The target is Ubiquitin-related modifier 1: MAAPATVTVDVEFSGGLELLFGNVRRHRVTLPASKPDSEGAAKSTPDSASSPTANASSSPADVEFLIDYLARNLLKERVELFVENGSVRPGILVLINNTDWELEGEGEYVLQPNDEIVFISTLHGG

The starting nanobody, numbered sequentially along its chain, is: QVQLQESGGGLVQAGGSLRLSCAASGTTDGILEMGWYRQAPGKEREFVAAIYWDGLTNYADSVKGRFTISRDNAKNTVYLQMNSLKPEDTAVYYCAVDRINRERVTRSEYWGQGTQVTVSS

Predicted complex (target, then binder):
């Protein structure tokens, strides 16, 4: 069976994070199953060492890609309360299928269909 | 484990008020939020209000301005003051607690047994 072009996961926000997402706790999120590895590099220079590696310039969607996707597409306001330095803000806990994401590879965990990803704020404000 | 004890439900005429209470006991460290959900006959359970560990509050649009959630910091007890009650508010009201274990980074939800609120027209 061919790999699907999208992956669908269940995302939950809790601890007050849901306020940043329209006060909706649970979201069924469908996103591209591949992320571009070198989108900026591929478009900025003709350096053959960085560009011609063929279609391998994409990789499977992972939690880091999901976080960026959520911040760009679902977040309603106050991005600094969700994202810091390209990842979740310190004080936000991430569970992948009820397991601390630190045990699953954090942002590098490759999303699987129907995964349950929970973001929990343990801090409010800034 | 967290145990929840709700009280304060009952029968009231439309326009009246009730105050619900929910006391949490047991392993209460790590409670991130306490709140209320309700379920009317034939409907799914829906969010009503929550209060977070730092005092921030959140309300469903249907109750905003009529219901007030508050907490007694010393007793791990949350209250729901329900004013200007409508027949549509008739439901079983459930207390809920989200607790996190920071060492294992696990989340547990605890639910009370529910208390009936009936608003007659």
């Amino acid at each position: 069976m061919a790999a699907p072009a999208t992956v669908t996961v269940d995302v939950e926000f809790s601890g007050g994070l849901e306020l940043l997402f329209g006060n909706v706790r649970r979201h069924r999120v469908t996103l591209p199953a591949s992320k571009p590895d070198s989108e900026g590099a591929a478009k900025s220079t003709p350096d053959s060492a960085s560009s011609p590696t063929a279609n391998a310039s994409s990789s499977p969607a992972d939690v880091e890609f999901l976080i960026d996707y959520l911040a760009r597409n679902l977040l309603k306001e106050r991005v600094e309360l969700f994202v810091e330095n390209g990842s979740v803000r310190p004080g936000i806990l991430v569970l992948i299928n009820n397991t601390d994401w630190e045990l699953e590879g954090e942002g590098e965990y490759v999303l699987q269909p129907n995964d349950e990803i929970v973001f929990i704020s343990t801090l409010h404000g800034g | 484990q967290v145990q929840l004890q709700e009280s304060g439900g009952g029968l009231v005429q439309a326009g009246g008020s009730l105050r619900l209470s929910c006391a949490a006991s047991g392993t209460t460290d790590g409670i991130l939020e306490m709140g209320w959900y309700r379920q009317a006959p034939g409907k799914e359970r829906e969010f009503v209000a929550a209060i977070y560990w730092d005092g921030l509050t959140n309300y469903a649009d249907s109750v905003k301005g009529r219901f007030t959630i508050s907490r007694d910091n010393a007793k791990n007890t949350v209250y729901l003051q329900m004013n200007s009650l409508k027949p549509e508010d008739t439901a079983v009201y459930y207390c809920a607690v989200d607790r996190i274990n920071r060492e294992r980074v696990t989340r547990s939800e605890y639910w009370g047994q529910g208390t009936q609120v009936t608003v007659s027209s």

All structures and effects on binding described here are computed, not measured.

The first candidate carries V105I and T106N in CDR3. Val105 rests against the target's Leu93 and Asp100, while Thr106 only grazes its Asn98. The calculation favors the pair, and this design becomes the parent. Ile105 keeps the Asp100 contact but not Leu93, and Asn106 settles against Asn98, which also gains a backbone hydrogen bond with binder Arg107. A closer fit around Asn98 may explain the gain, though neither mutation can be credited alone.

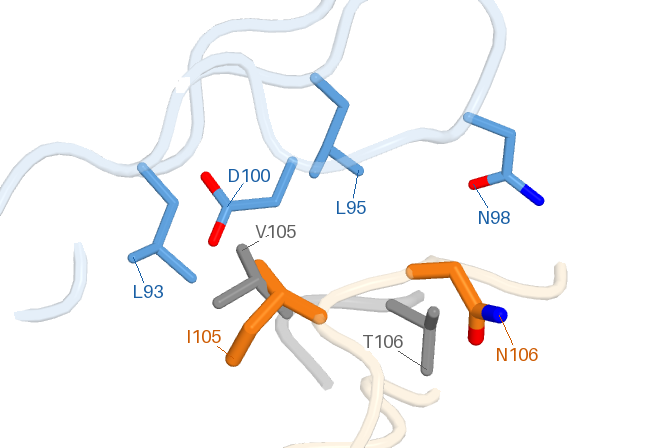
V105I and T106N, with old side chains gray, new ones orange, and target Leu93, Leu95, Asn98 and Asp100 blue. In every panel, a dashed line is a polar contact in that particular model; a bond that most other predictions lack is treated as absent in the text.

L32V shortens a CDR1 leucine that lightly touches target Gly15, Ile120 and Ser121. It is disfavored by the calculation. Valine brushes target Ile120 and Thr122, and the neighboring binder residue, Glu33, loses its hydrogen bond to the Gly15 backbone, so the cost may be indirect.

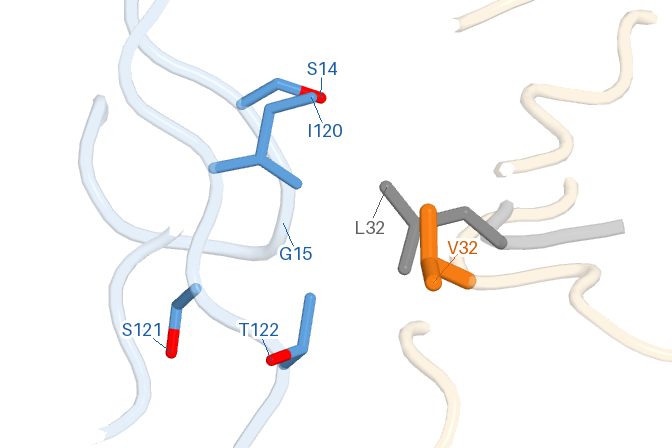
L32V beside target Gly15, Ile120, Ser121 and Thr122.

In CDR2, N58Q lengthens an asparagine that lies against target Leu19 and hydrogen-bonds to target Asn23. The calculation strongly disfavors it and finds no reliable binding arrangement. Since glutamine retains the amide, the likely problem is that its extra methylene puts that group out of position.

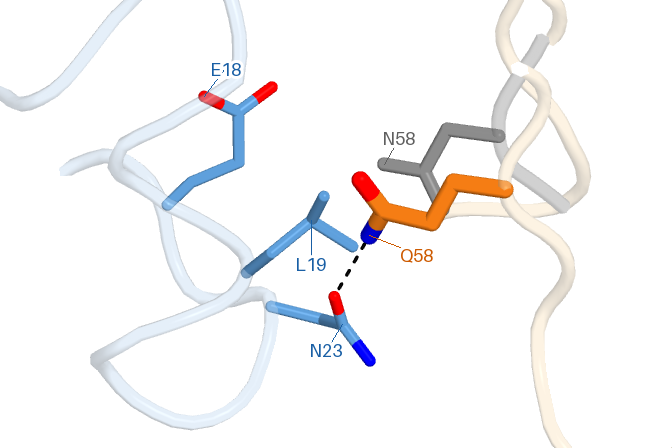
N58Q with target Glu18, Leu19 and Asn23.

The next candidate combines Y52K and R107K. In CDR2, Tyr52 contacts target Gly15, Gly16 and His124 and hydrogen-bonds to Glu18. In CDR3, Arg107 forms a salt bridge with target Glu12, bonds through the backbone to Asn98 and leans on Ile120, close to the target's positive Arg25 and Arg26. The combination is strongly disfavored, and no dependable complex emerges. Lysine offers neither tyrosine's flat ring nor arginine's broad guanidinium group, and either loss could be responsible.

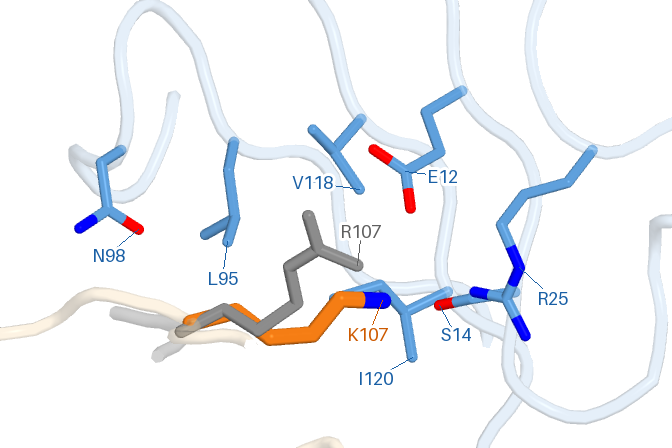
R107K, overlaid on the parent's pose, near target Glu12, Arg25, Asn98 and Ile120.

E33D shortens a CDR1 glutamate that hydrogen-bonds to the target's Gly15 backbone and pairs with its Arg25, near the like-charged Glu18. The calculation disfavors the change. Aspartate makes neither bond and only skims Gly15, and binder Trp53 loses contact with target Thr122 and His124. The shorter acid probably cannot reach its partners, and new contacts from binder Ile100 and Arg102 do not compensate.

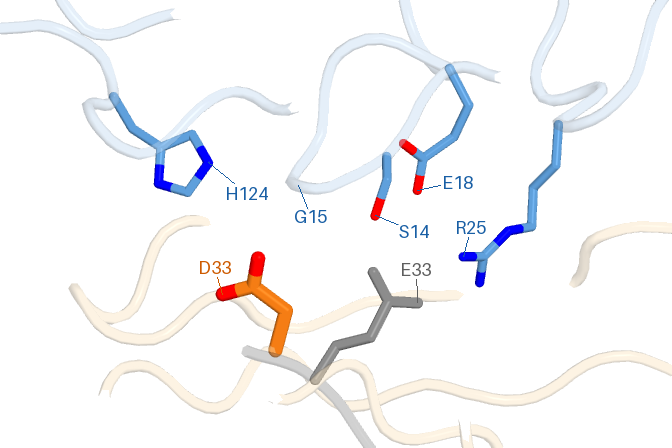
E33D among target Ser14, Gly15, Glu18 and Arg25.

D54G removes a CDR2 side chain that sits against target His124 and hydrogen-bonds to it. This candidate is heavily disfavored. Glycine holds no lasting contact, and the binder shifts: its Ile31 meets target Leu123, while its Glu33 and Tyr52 lose their bonds to target Gly15, Arg25 and Glu18. Asp54 appears to help keep the wider interface in register.

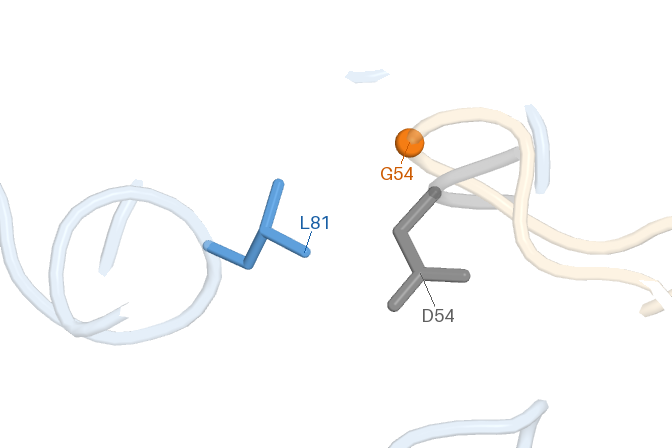
D54G, with the parent overlaid on the new pose, near target Leu81.

R107S puts a small polar residue in place of the CDR3 arginine that contacts target Glu12, Asn98 and Ile120. The calculation disfavors it by a wide margin and cannot place the binder with confidence. Serine is presumably too short either to reach Glu12 or to cover Ile120.

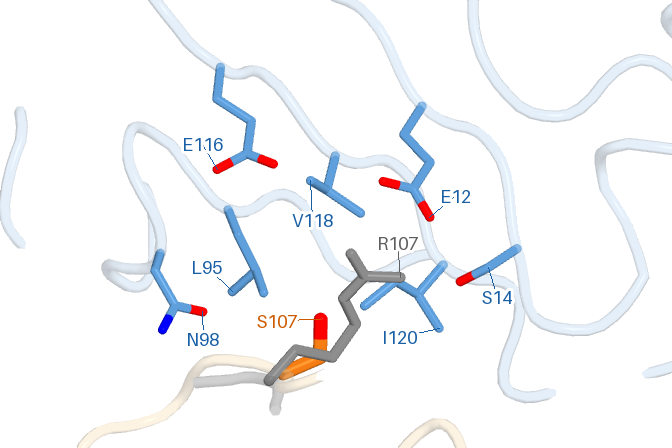
R107S, overlaid on the parent's pose, with target Glu12, Asn98, Val118 and Ile120.

At the same position, R107F exchanges the arginine, and with it the salt bridge to target Glu12, for an aromatic ring. The calculation favors this candidate, which becomes the parent. Phe107 lies across target Glu12, Ser14, Val118 and Ile120 and keeps the backbone bond to Asn98, while binder Glu109 gains a salt bridge to target Arg25. Covering this partly hydrophobic strand surface seems to matter more than pairing with Glu12. Removing a positive charge near the target's arginines may also help.

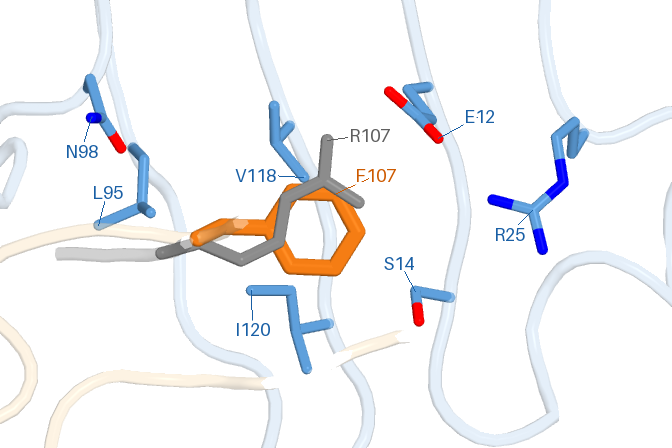
R107F with target Glu12, Ser14, Asn98, Val118 and Ile120.

W53Y and E109N are tested together. Trp53 in CDR2 contacts target Gly15, Thr122 and His124, and Glu109 in CDR3 forms salt bridges with target Arg25 and Arg26, although it lies near Glu12. The pair is strongly disfavored, leaving no trustworthy model of the complex. A smaller ring and a lost charge are both plausible causes, and this candidate cannot separate them.

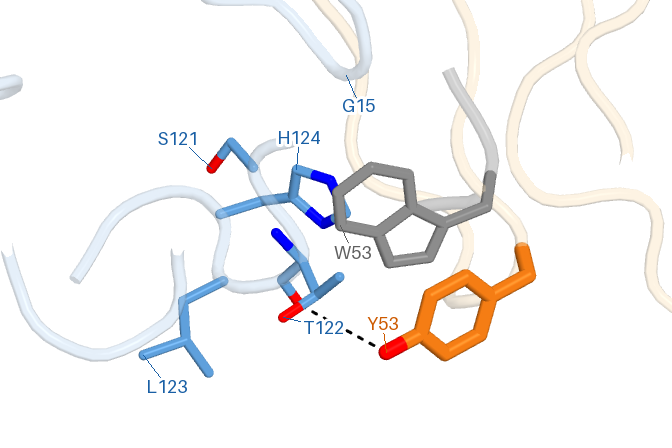
W53Y beside target Gly15, Thr122, Leu123 and His124.

E109W changes only the glutamate that pairs with target Arg25 and Arg26. The calculation sharply disfavors it, and the binder finds no well-defined position. A bulky neutral ring cannot form those salt bridges, which suggests that their value outweighs any repulsion from target Glu12.

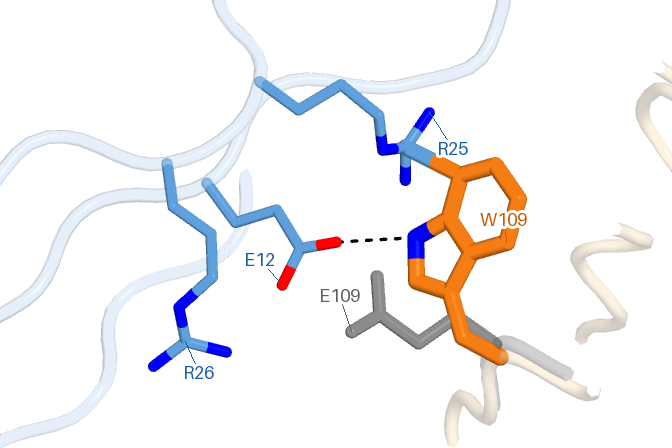
E109W with target Glu12, Arg25 and Arg26.

Back in CDR2, L56S replaces a leucine that presses against target His124. The mutation is disfavored. Serine scarcely reaches the histidine and the other contacts are unchanged, so the penalty probably reflects a local loss of nonpolar cover on the ring.

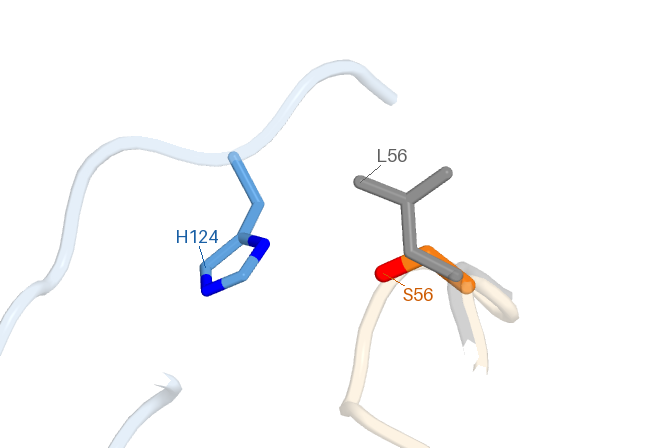
L56S next to target His124.

D54P substitutes proline for the aspartate that hydrogen-bonds to target His124. The calculation strongly disfavors it. The binder shifts, bringing Pro54 against target Leu81, and the hydrogen bonds from binder Glu33 and Tyr37 to target Gly15 and Arg25 disappear. Flexible glycine and rigid proline both displace the binder, which points to the missing His124 interaction as the shared cause.

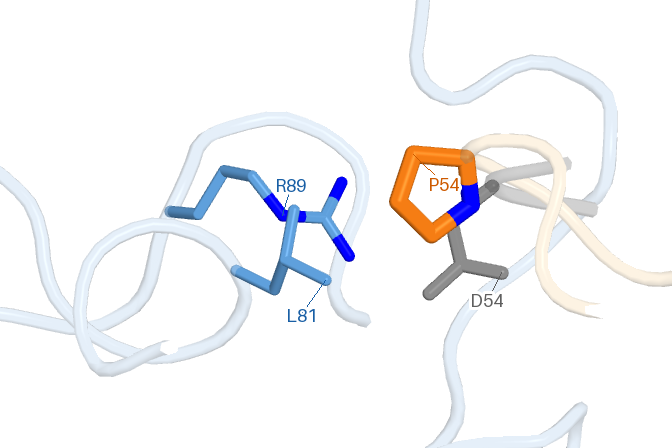
D54P, with the parent overlaid on the new pose, near target Leu81 and Arg89.

D54I and E109I make two acidic positions hydrophobic, the first facing target His124 and the second target Arg25 and Arg26. This candidate is heavily disfavored, with no credible docked structure. Isoleucine's side chain can supply neither the hydrogen bond nor the salt bridges, so both mutations may contribute, in line with the single changes at these sites.

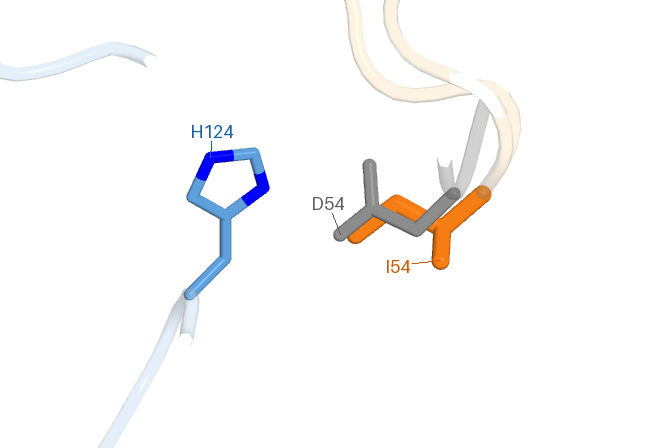
D54I, overlaid on the parent's pose, beside target His124.

F107K restores a positive charge where phenylalanine covers target Glu12, Ser14, Val118 and Ile120. The calculation disfavors it. Lysine pairs with Glu12 and retains the contacts with target Asn98 and Ile120, but gives up Ser14 and Val118, and binder Glu109 loses its bridge to target Arg25. A broad neutral side chain again seems the better fit. Because lysine still allows a defined complex here, Y52K becomes the likelier cause of the earlier collapse, although the parents differ.

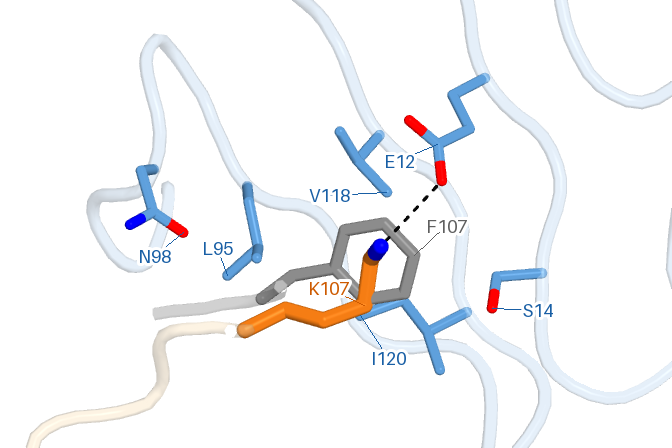
F107K with target Glu12, Ser14, Asn98, Val118 and Ile120.

L32V is now applied to the Phe107 parent, in which Leu32 rests on target Ile120. Here it is strongly disfavored. Valine only brushes target Ser14, Gly15 and Ile120, although binder Glu33 gains a hydrogen bond to Ser14 and binder Ile100 gains contact with target Leu93 and Ile120. These contacts do not explain so large a penalty.

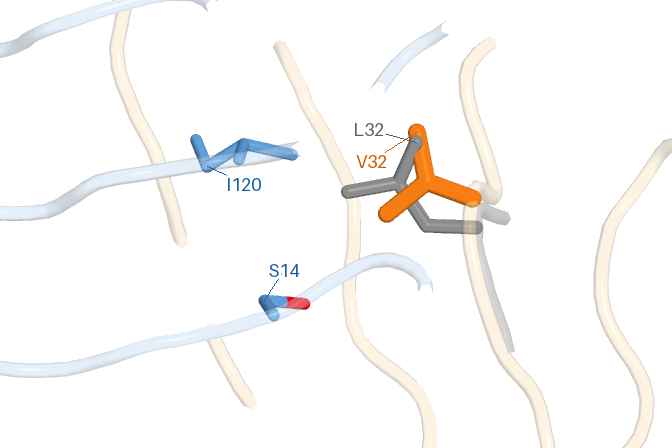
L32V near target Ser14 and Ile120.

Another candidate pairs L32I, at the same CDR1 leucine against target Ile120, with R102Y, at a CDR3 arginine that has no persistent target contact. The calculation favors the pair, and both mutations are kept. Ile32 lightly touches target Ser14, Gly15 and Ile120, and Tyr102 grazes target Thr122. Binder Glu33 gains a bond to Ser14, and binder Ile100 meets Ile120. The disfavored valine produced these same gains, so the contacts do not account for the result, and neither mutation can take the credit alone.

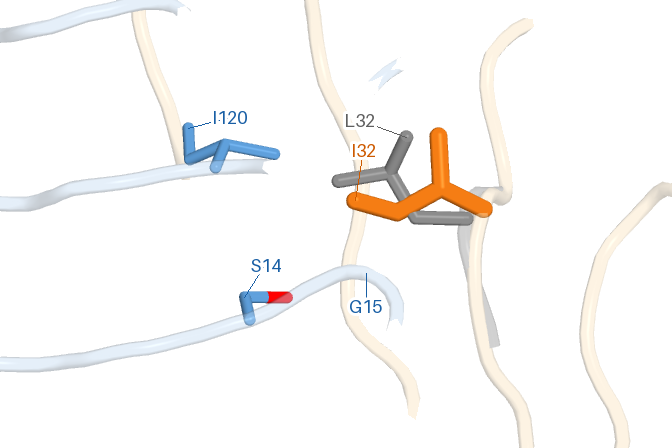
L32I beside target Ser14, Gly15 and Ile120.

This candidate is the best overall and is strongly favored by the calculation over the starting nanobody. It carries L32I, R102Y, V105I, T106N and R107F: QVQLQESGGGLVQAGGSLRLSCAASGTTDGIIEMGWYRQAPGKEREFVAAIYWDGLTNYADSVKGRFTISRDNAKNTVYLQMNSLKPEDTAVYYCAVDRINYERINFSEYWGQGTQVTVSS

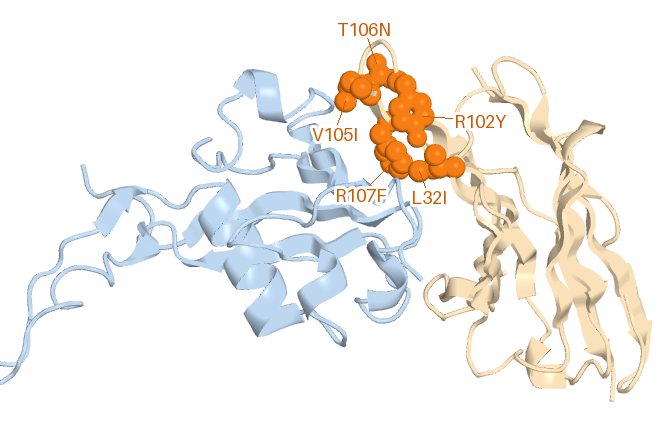
The final complex, with the target pale blue, the binder pale orange and the side chains that differ from the start as orange spheres.

Against this target, the predictions favor a large, neutral aromatic residue at binder position 107, covering the strand surface around target Val118 and Ile120. This is the only gain traced to a single mutation. They also favor acids at particular binder sites: Glu109 facing target Arg25 and Arg26, Asp54 at target His124, and the full length of Glu33 to reach the target's Gly15 backbone.

In CDR2, the preferred binder surrounds target His124 with the rings of Tyr52 and Trp53 and the nonpolar Leu56, though the two rings were changed only alongside other mutations. It also keeps the short amide of Asn58 at target Asn23. Binder Ile105 with Asn106, and Ile32 with Tyr102, are supported only as pairs.

The predictions argue against shrinking binder positions 32, 33, 56 or 107, lengthening 58, removing the acids at 54 or 109, or returning a positive charge to 107. Even a difference of one methylene, as in L32V, E33D and N58Q, can weaken predicted binding.